Student: What is the target, and where does the binder sit?

Tutor: It is human Rab-17, a Ras-related small GTPase. The site spans strands, loops and a helical stretch, with aromatic and aliphatic side chains bordered by charged ones.

Student: The target sequence is: MAQAHRTPQPRAAPSQPRVFKLVLLGSGSVGKSSLALRYVKNDFKSILPTVGCAFFTKVVDVGATSLKLEIWDTAGQEKYHSVCHLYFRGANAALLVYDITRKDSFLKAQQWLKDLEEELHPGEVLVMLVGNKTDLSQEREVTFQEGKEFADSQKLLFMETSAKLNHQVSEVFNTVAQELLQRSDEEGQALRGDAAVALNKGPARQAKCCAH

The starting minibinder is: SYEDLFQLAGTVINHARQIIAMGAPHEYDLMLEILAEFRRVLREERRRARREGDFEAARRIQRYIEMVEGLMREIRRRQ

Tutor: Every structure here is a computed model, so the binding outcomes are predictions too, not measurements.

Student: Does T11Y/E37T make a better, worse or equivalent binder?

Tutor: A worse one, by prediction. On binder helix 1, Tyr11 trades threonine's contact with target Ala54 for Phe55, Trp72 and Tyr87. On helix 2, Thr37 loses glutamate's hydrogen bond to target Ser82. The pose shifts, and neither replacement can be blamed alone. Both are dropped.

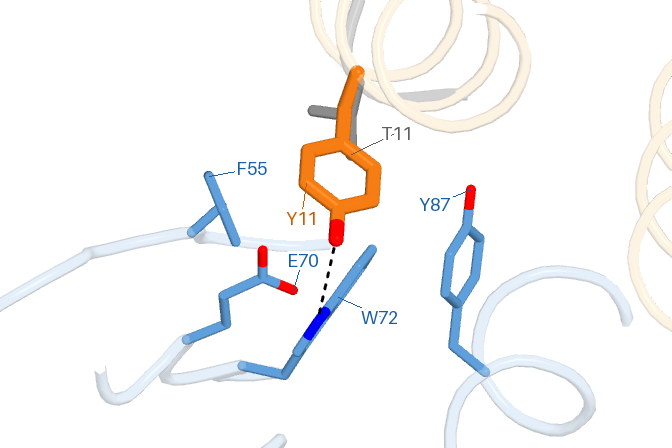
T11Y, with the old binder overlaid on the new pose, shows the old side chain in gray, the new in orange, and target Phe55, Trp72 and Tyr87 in blue. Dashes in these pictures mark polar contacts in a single prediction; the discussion ignores those that don't recur across predictions.

Student: Would switching to L8Y/E27R improve on the start?

Tutor: Yes, a predicted improvement, and both carry forward. Binder Tyr8 adds contacts with target Ala75 and Cys84. Binder Glu27 sits near the like-charged target Glu70, whereas Arg27 forms a salt bridge with it and touches Lys21 and Trp72. Relieving repulsion may help, though this step cannot separate the replacements.

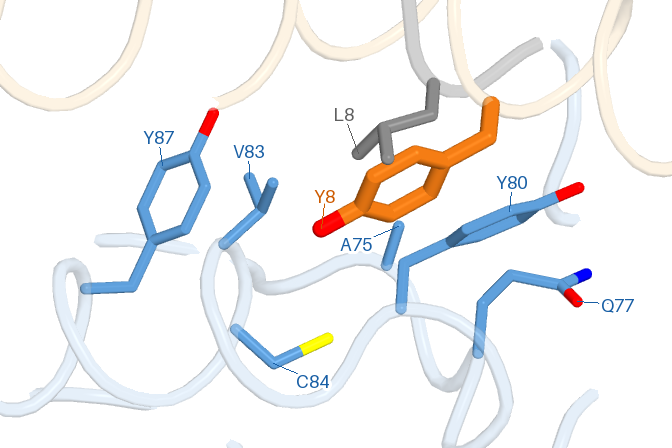
L8Y is shown among target Ala75, Gln77, Tyr80, Val83 and Cys84.

Student: Would going back with Y8L help or hurt?

Tutor: Neither, in the models, so Tyr8 stays. Leucine loses target Gln77 and Cys84 but still meets Ala75, Tyr80 and Val83. That suggests binder position 27 supplies the previous gain.

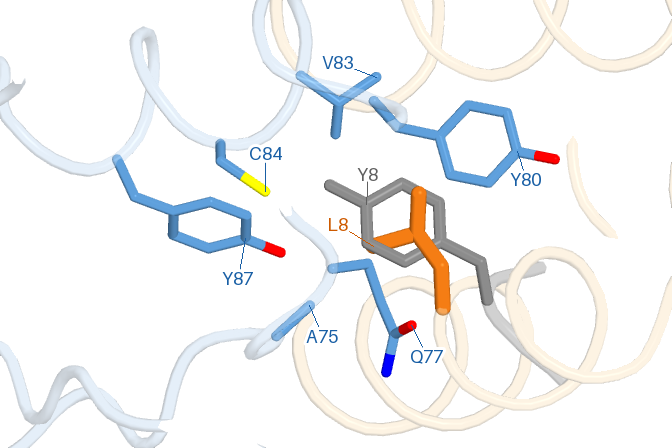
Y8L appears beside target Ala75, Tyr80 and Val83.

Student: Does Q18T gain affinity?

Tutor: No, predicted affinity is about unchanged. On binder helix 1, Gln18 hydrogen-bonds to the target backbone at Ala54 and Phe55. The shorter threonine loses those bonds but still touches Phe55, so they seem dispensable. Gln18 remains.

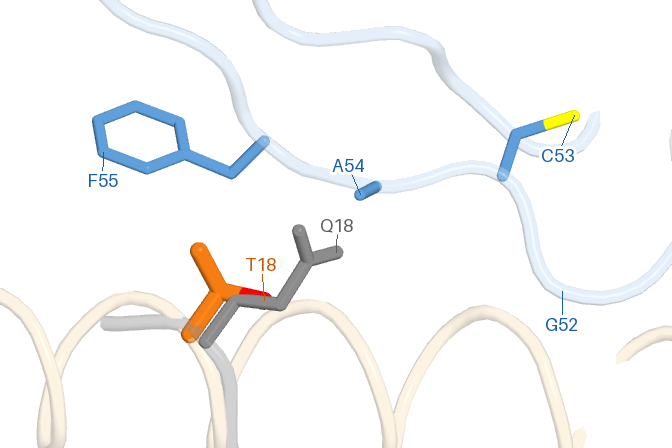
Q18T is shown near target Cys53, Ala54 and Phe55.

Student: Does Y8L/Q18R hold the target more tightly?

Tutor: Seemingly not; its modelled grip stays similar. Binder Leu8 keeps target Tyr80 and Val83. The long Arg18 gives up the backbone bonds, reaches target Phe44 and Leu48, and hydrogen-bonds to Ser46. Neither is kept.

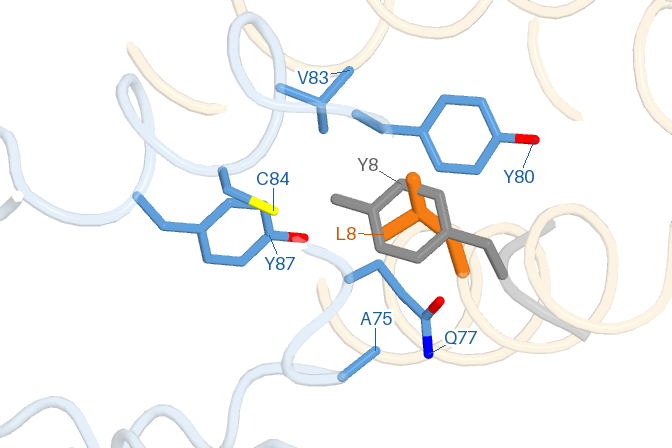
Y8L is drawn with target Gln77, Tyr80 and Val83.

Student: Is T11V/Q18V better, worse or equivalent?

Tutor: Equivalent, as computed. Binder Val11 keeps target Ala75 and adds Ala54, while Val18 rests against target Phe55 and Cys209 without the backbone bonds. Nonpolar contact may offset the lost polar bonds. The pair is set aside.

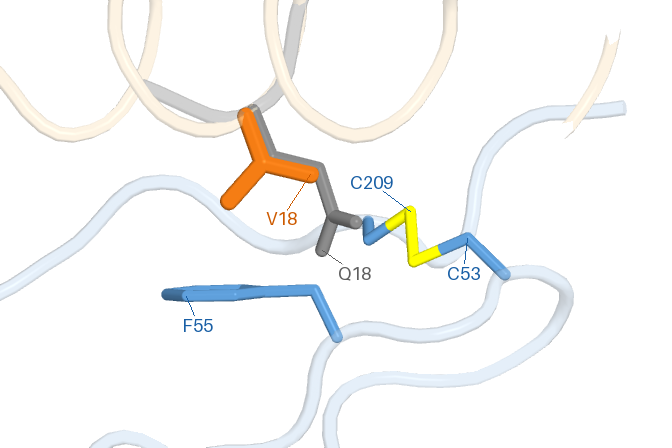
Q18V appears near target Cys53, Phe55 and Cys209, with the old binder overlaid on the new pose.

Student: Would Y8L/Q18T improve on the best design so far?

Tutor: No, it is predicted to be a sideways move and is not adopted. Binder Leu8 again loses target Gln77 and Cys84, and Thr18 touches target Cys53 and Phe55 without hydrogen bonding. Both smaller side chains are tolerated together, as they are separately.

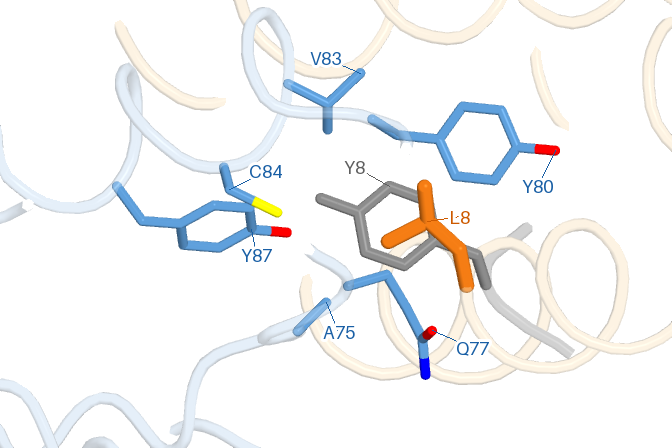
Y8L is shown with target Ala75, Gln77, Tyr80 and Cys84.

Student: Would N14V/F38W help or hurt?

Tutor: Neither is expected. Binder Asn14 only grazes target Gly52, while Val14 meets Thr50. The larger Trp38 on helix 2 keeps target Val83 and adds Tyr80, but binder Tyr8 exchanges target Gln77 and Val83 for Gly76 and Lys79. Contacts seem merely redistributed, and the pair is dropped.

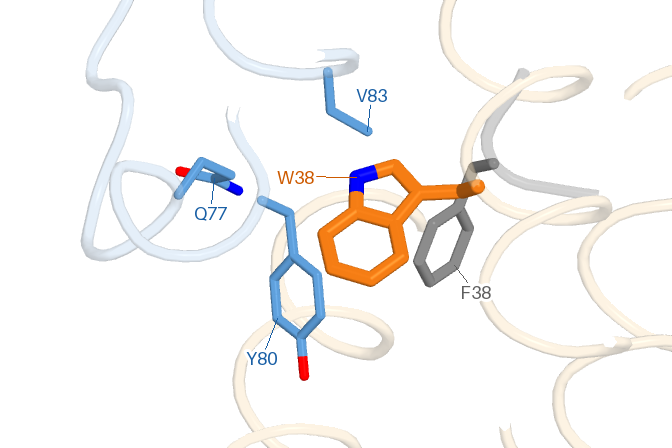
F38W appears beside target Gln77, Tyr80 and Val83.

Student: Does H26Y/R27K raise affinity?

Tutor: No, computed affinity stays level. Binder position 26 exchanges a hydrogen bond to target Glu70 for contact with Phe55. Lys27, positive like arginine, preserves the salt bridge to Glu70. Neither carries forward.

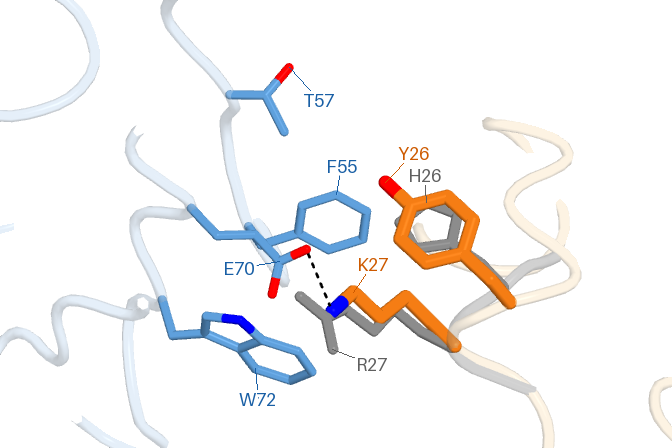
H26Y/R27K is shown near target Phe55, Glu70 and Trp72, with the old binder overlaid on the new pose.

Student: Does Q18R alone tighten the hold?

Tutor: Apparently not; the predicted hold is similar, and Gln18 stays. Arginine loses the backbone bonds and target Cys53 but lies against Phe55, like every replacement tried here.

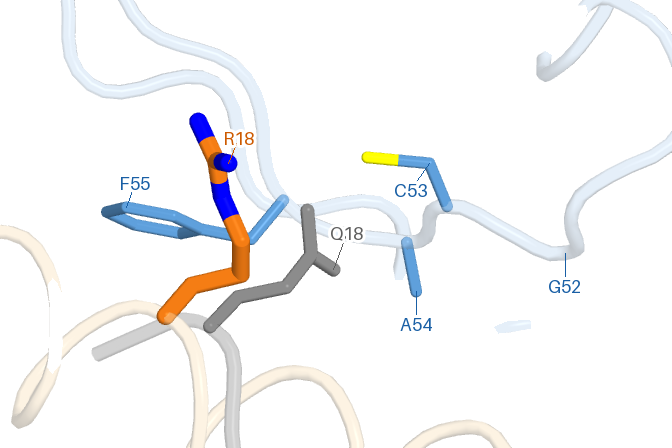
Q18R is drawn beside target Cys53, Ala54 and Phe55.

Student: How does V41E compare: better, worse or equivalent?

Tutor: Equivalent in the prediction. On binder helix 2, Glu41 keeps valine's contact with target Tyr80 and adds a hydrogen bond to Ser82. The cost of stripping water from a charge may cancel that gain. Val41 stays.

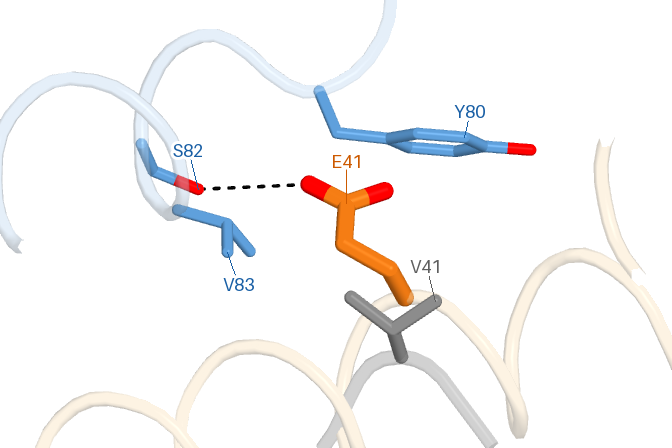
V41E appears with target Tyr80, Ser82 and Val83.

Student: Would adopting E33Y be an improvement?

Tutor: No, it is modelled as a lateral change. Binder Glu33 forms a salt bridge with target Arg89, whereas tyrosine only brushes Leu86 and Arg89. Glu33 is retained, though its bridge seems nonessential.

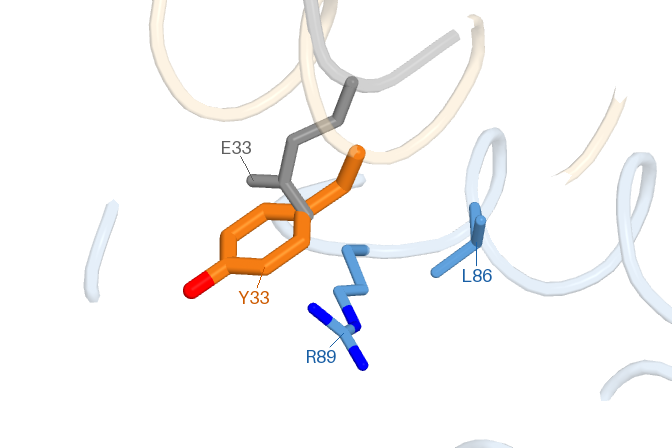
E33Y is shown near target Leu86 and Arg89.

Student: Does D4E/F38L help or hurt the interaction?

Tutor: Neither, really, by prediction. Binder Asp4 hardly reaches the target, while the longer Glu4 forms a salt bridge with its Lys79. Binder Leu38 loses most of phenylalanine's contact with target Val83. The effects may cancel or both be small, and neither replacement is kept.

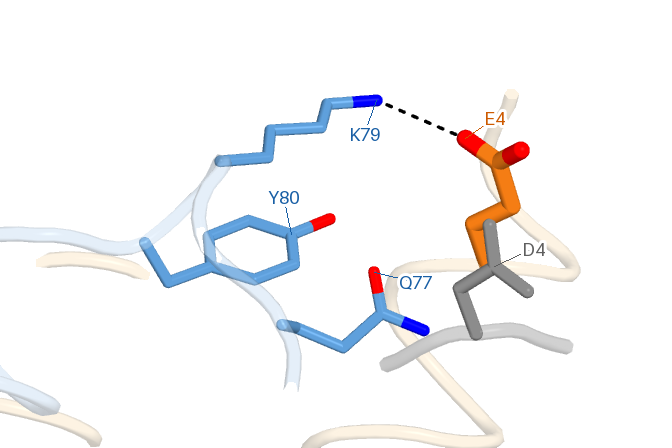
D4E is drawn near target Gln77, Lys79 and Tyr80.

Student: Is R27N a gain-of-affinity replacement?

Tutor: Yes, predicted affinity improves, making this the best design so far. Binder Asn27 swaps the salt bridge with target Glu70 for a hydrogen bond, keeps Trp72 and leaves Lys21. Binder Ile19 also gains target Phe55. Positive charge is evidently unnecessary: a compact, neutral amide may suit a spot between the target's acidic Glu70 and basic Lys21.

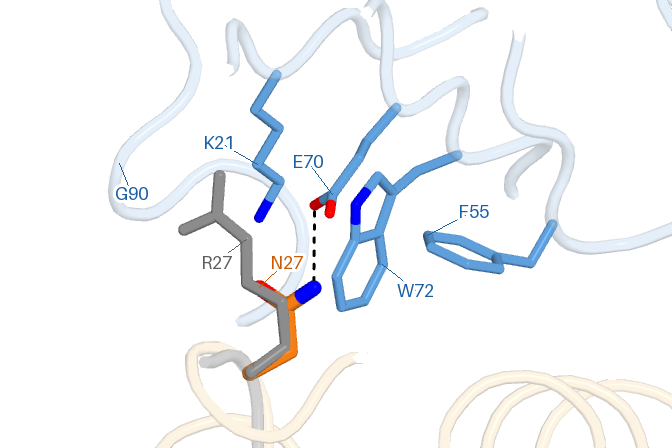
R27N appears among target Lys21, Phe55, Glu70 and Trp72.

Student: Does Y8L/H15T hold on more tightly?

Tutor: Seemingly yes, in the models, and both carry forward. On binder helix 1, Thr15 loses histidine's bonds to the target backbone at Ala54 and Asp73, keeps the hydrogen bond to Tyr87 and gains contact with Trp72. Binder Ile34 also reaches Trp72, while Leu8 retains only target Tyr80 and Val83.

The smaller threonine may let the helices settle against these aromatic rings. Y8L is neutral in the Arg27 design, which points toward H15T, but that replacement is not tested alone.

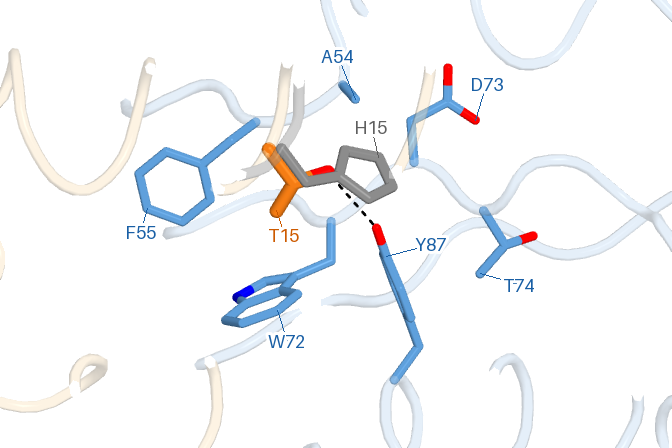
H15T is shown with target Ala54, Trp72, Asp73 and Tyr87.

Student: On this background, is Q18T better, worse or equivalent?

Tutor: Equivalent again, as predicted by the models. Binder Thr18 touches target Cys53 and Phe55 but loses glutamine's bond to the Phe55 backbone. Gln18 stays.

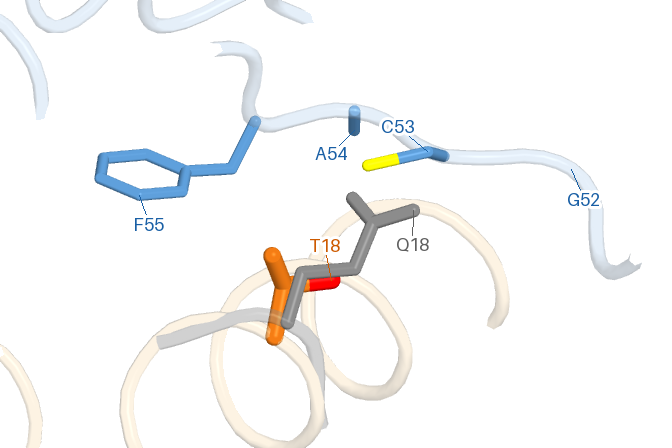
Q18T appears beside target Gly52, Cys53 and Phe55.

Student: Which design is best overall?

Tutor: The one carrying H15T/E27N, with position 8 back to leucine. It is predicted to bind far better than the start, with a confidently modelled interface.

Its sequence is: SYEDLFQLAGTVINTARQIIAMGAPHNYDLMLEILAEFRRVLREERRRARREGDFEAARRIQRYIEMVEGLMREIRRRQ

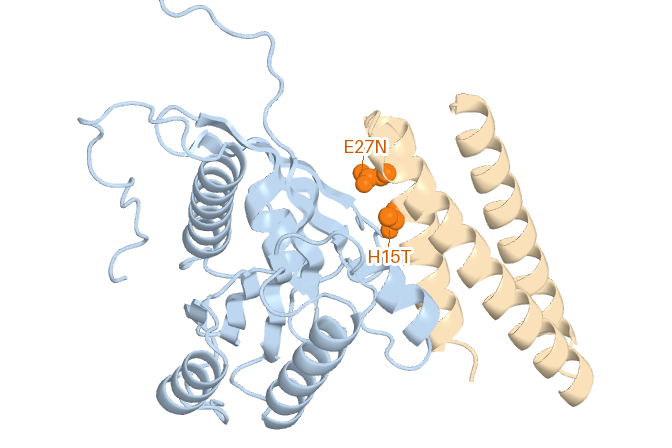
The final complex shows the target in pale blue and the binder in pale orange, with the H15T/E27N side chains as orange spheres.

Student: So what does this target want from a binder?

Tutor: The predictions favor a neutral hydrogen-bonding side chain at binder position 27, facing target Glu70, and probably a small polar one at 15, against target Trp72 and Tyr87. Around these they favor a hydrophobic face: binder Ile19 and Met22 meet target Phe55, Ile34 covers target Trp72, Leu86 and Tyr87, and Leu5, Leu8, Phe38 and Val41 surround the target's Tyr80 and Val83 patch.

Binder position 8 accepts leucine or tyrosine, and 18 accepts varied side chains that touch target Phe55. The predictions argue against a negative charge at 27, and against combining a bulky residue at 11 with loss of the hydrogen bond from binder Glu37 to target Ser82.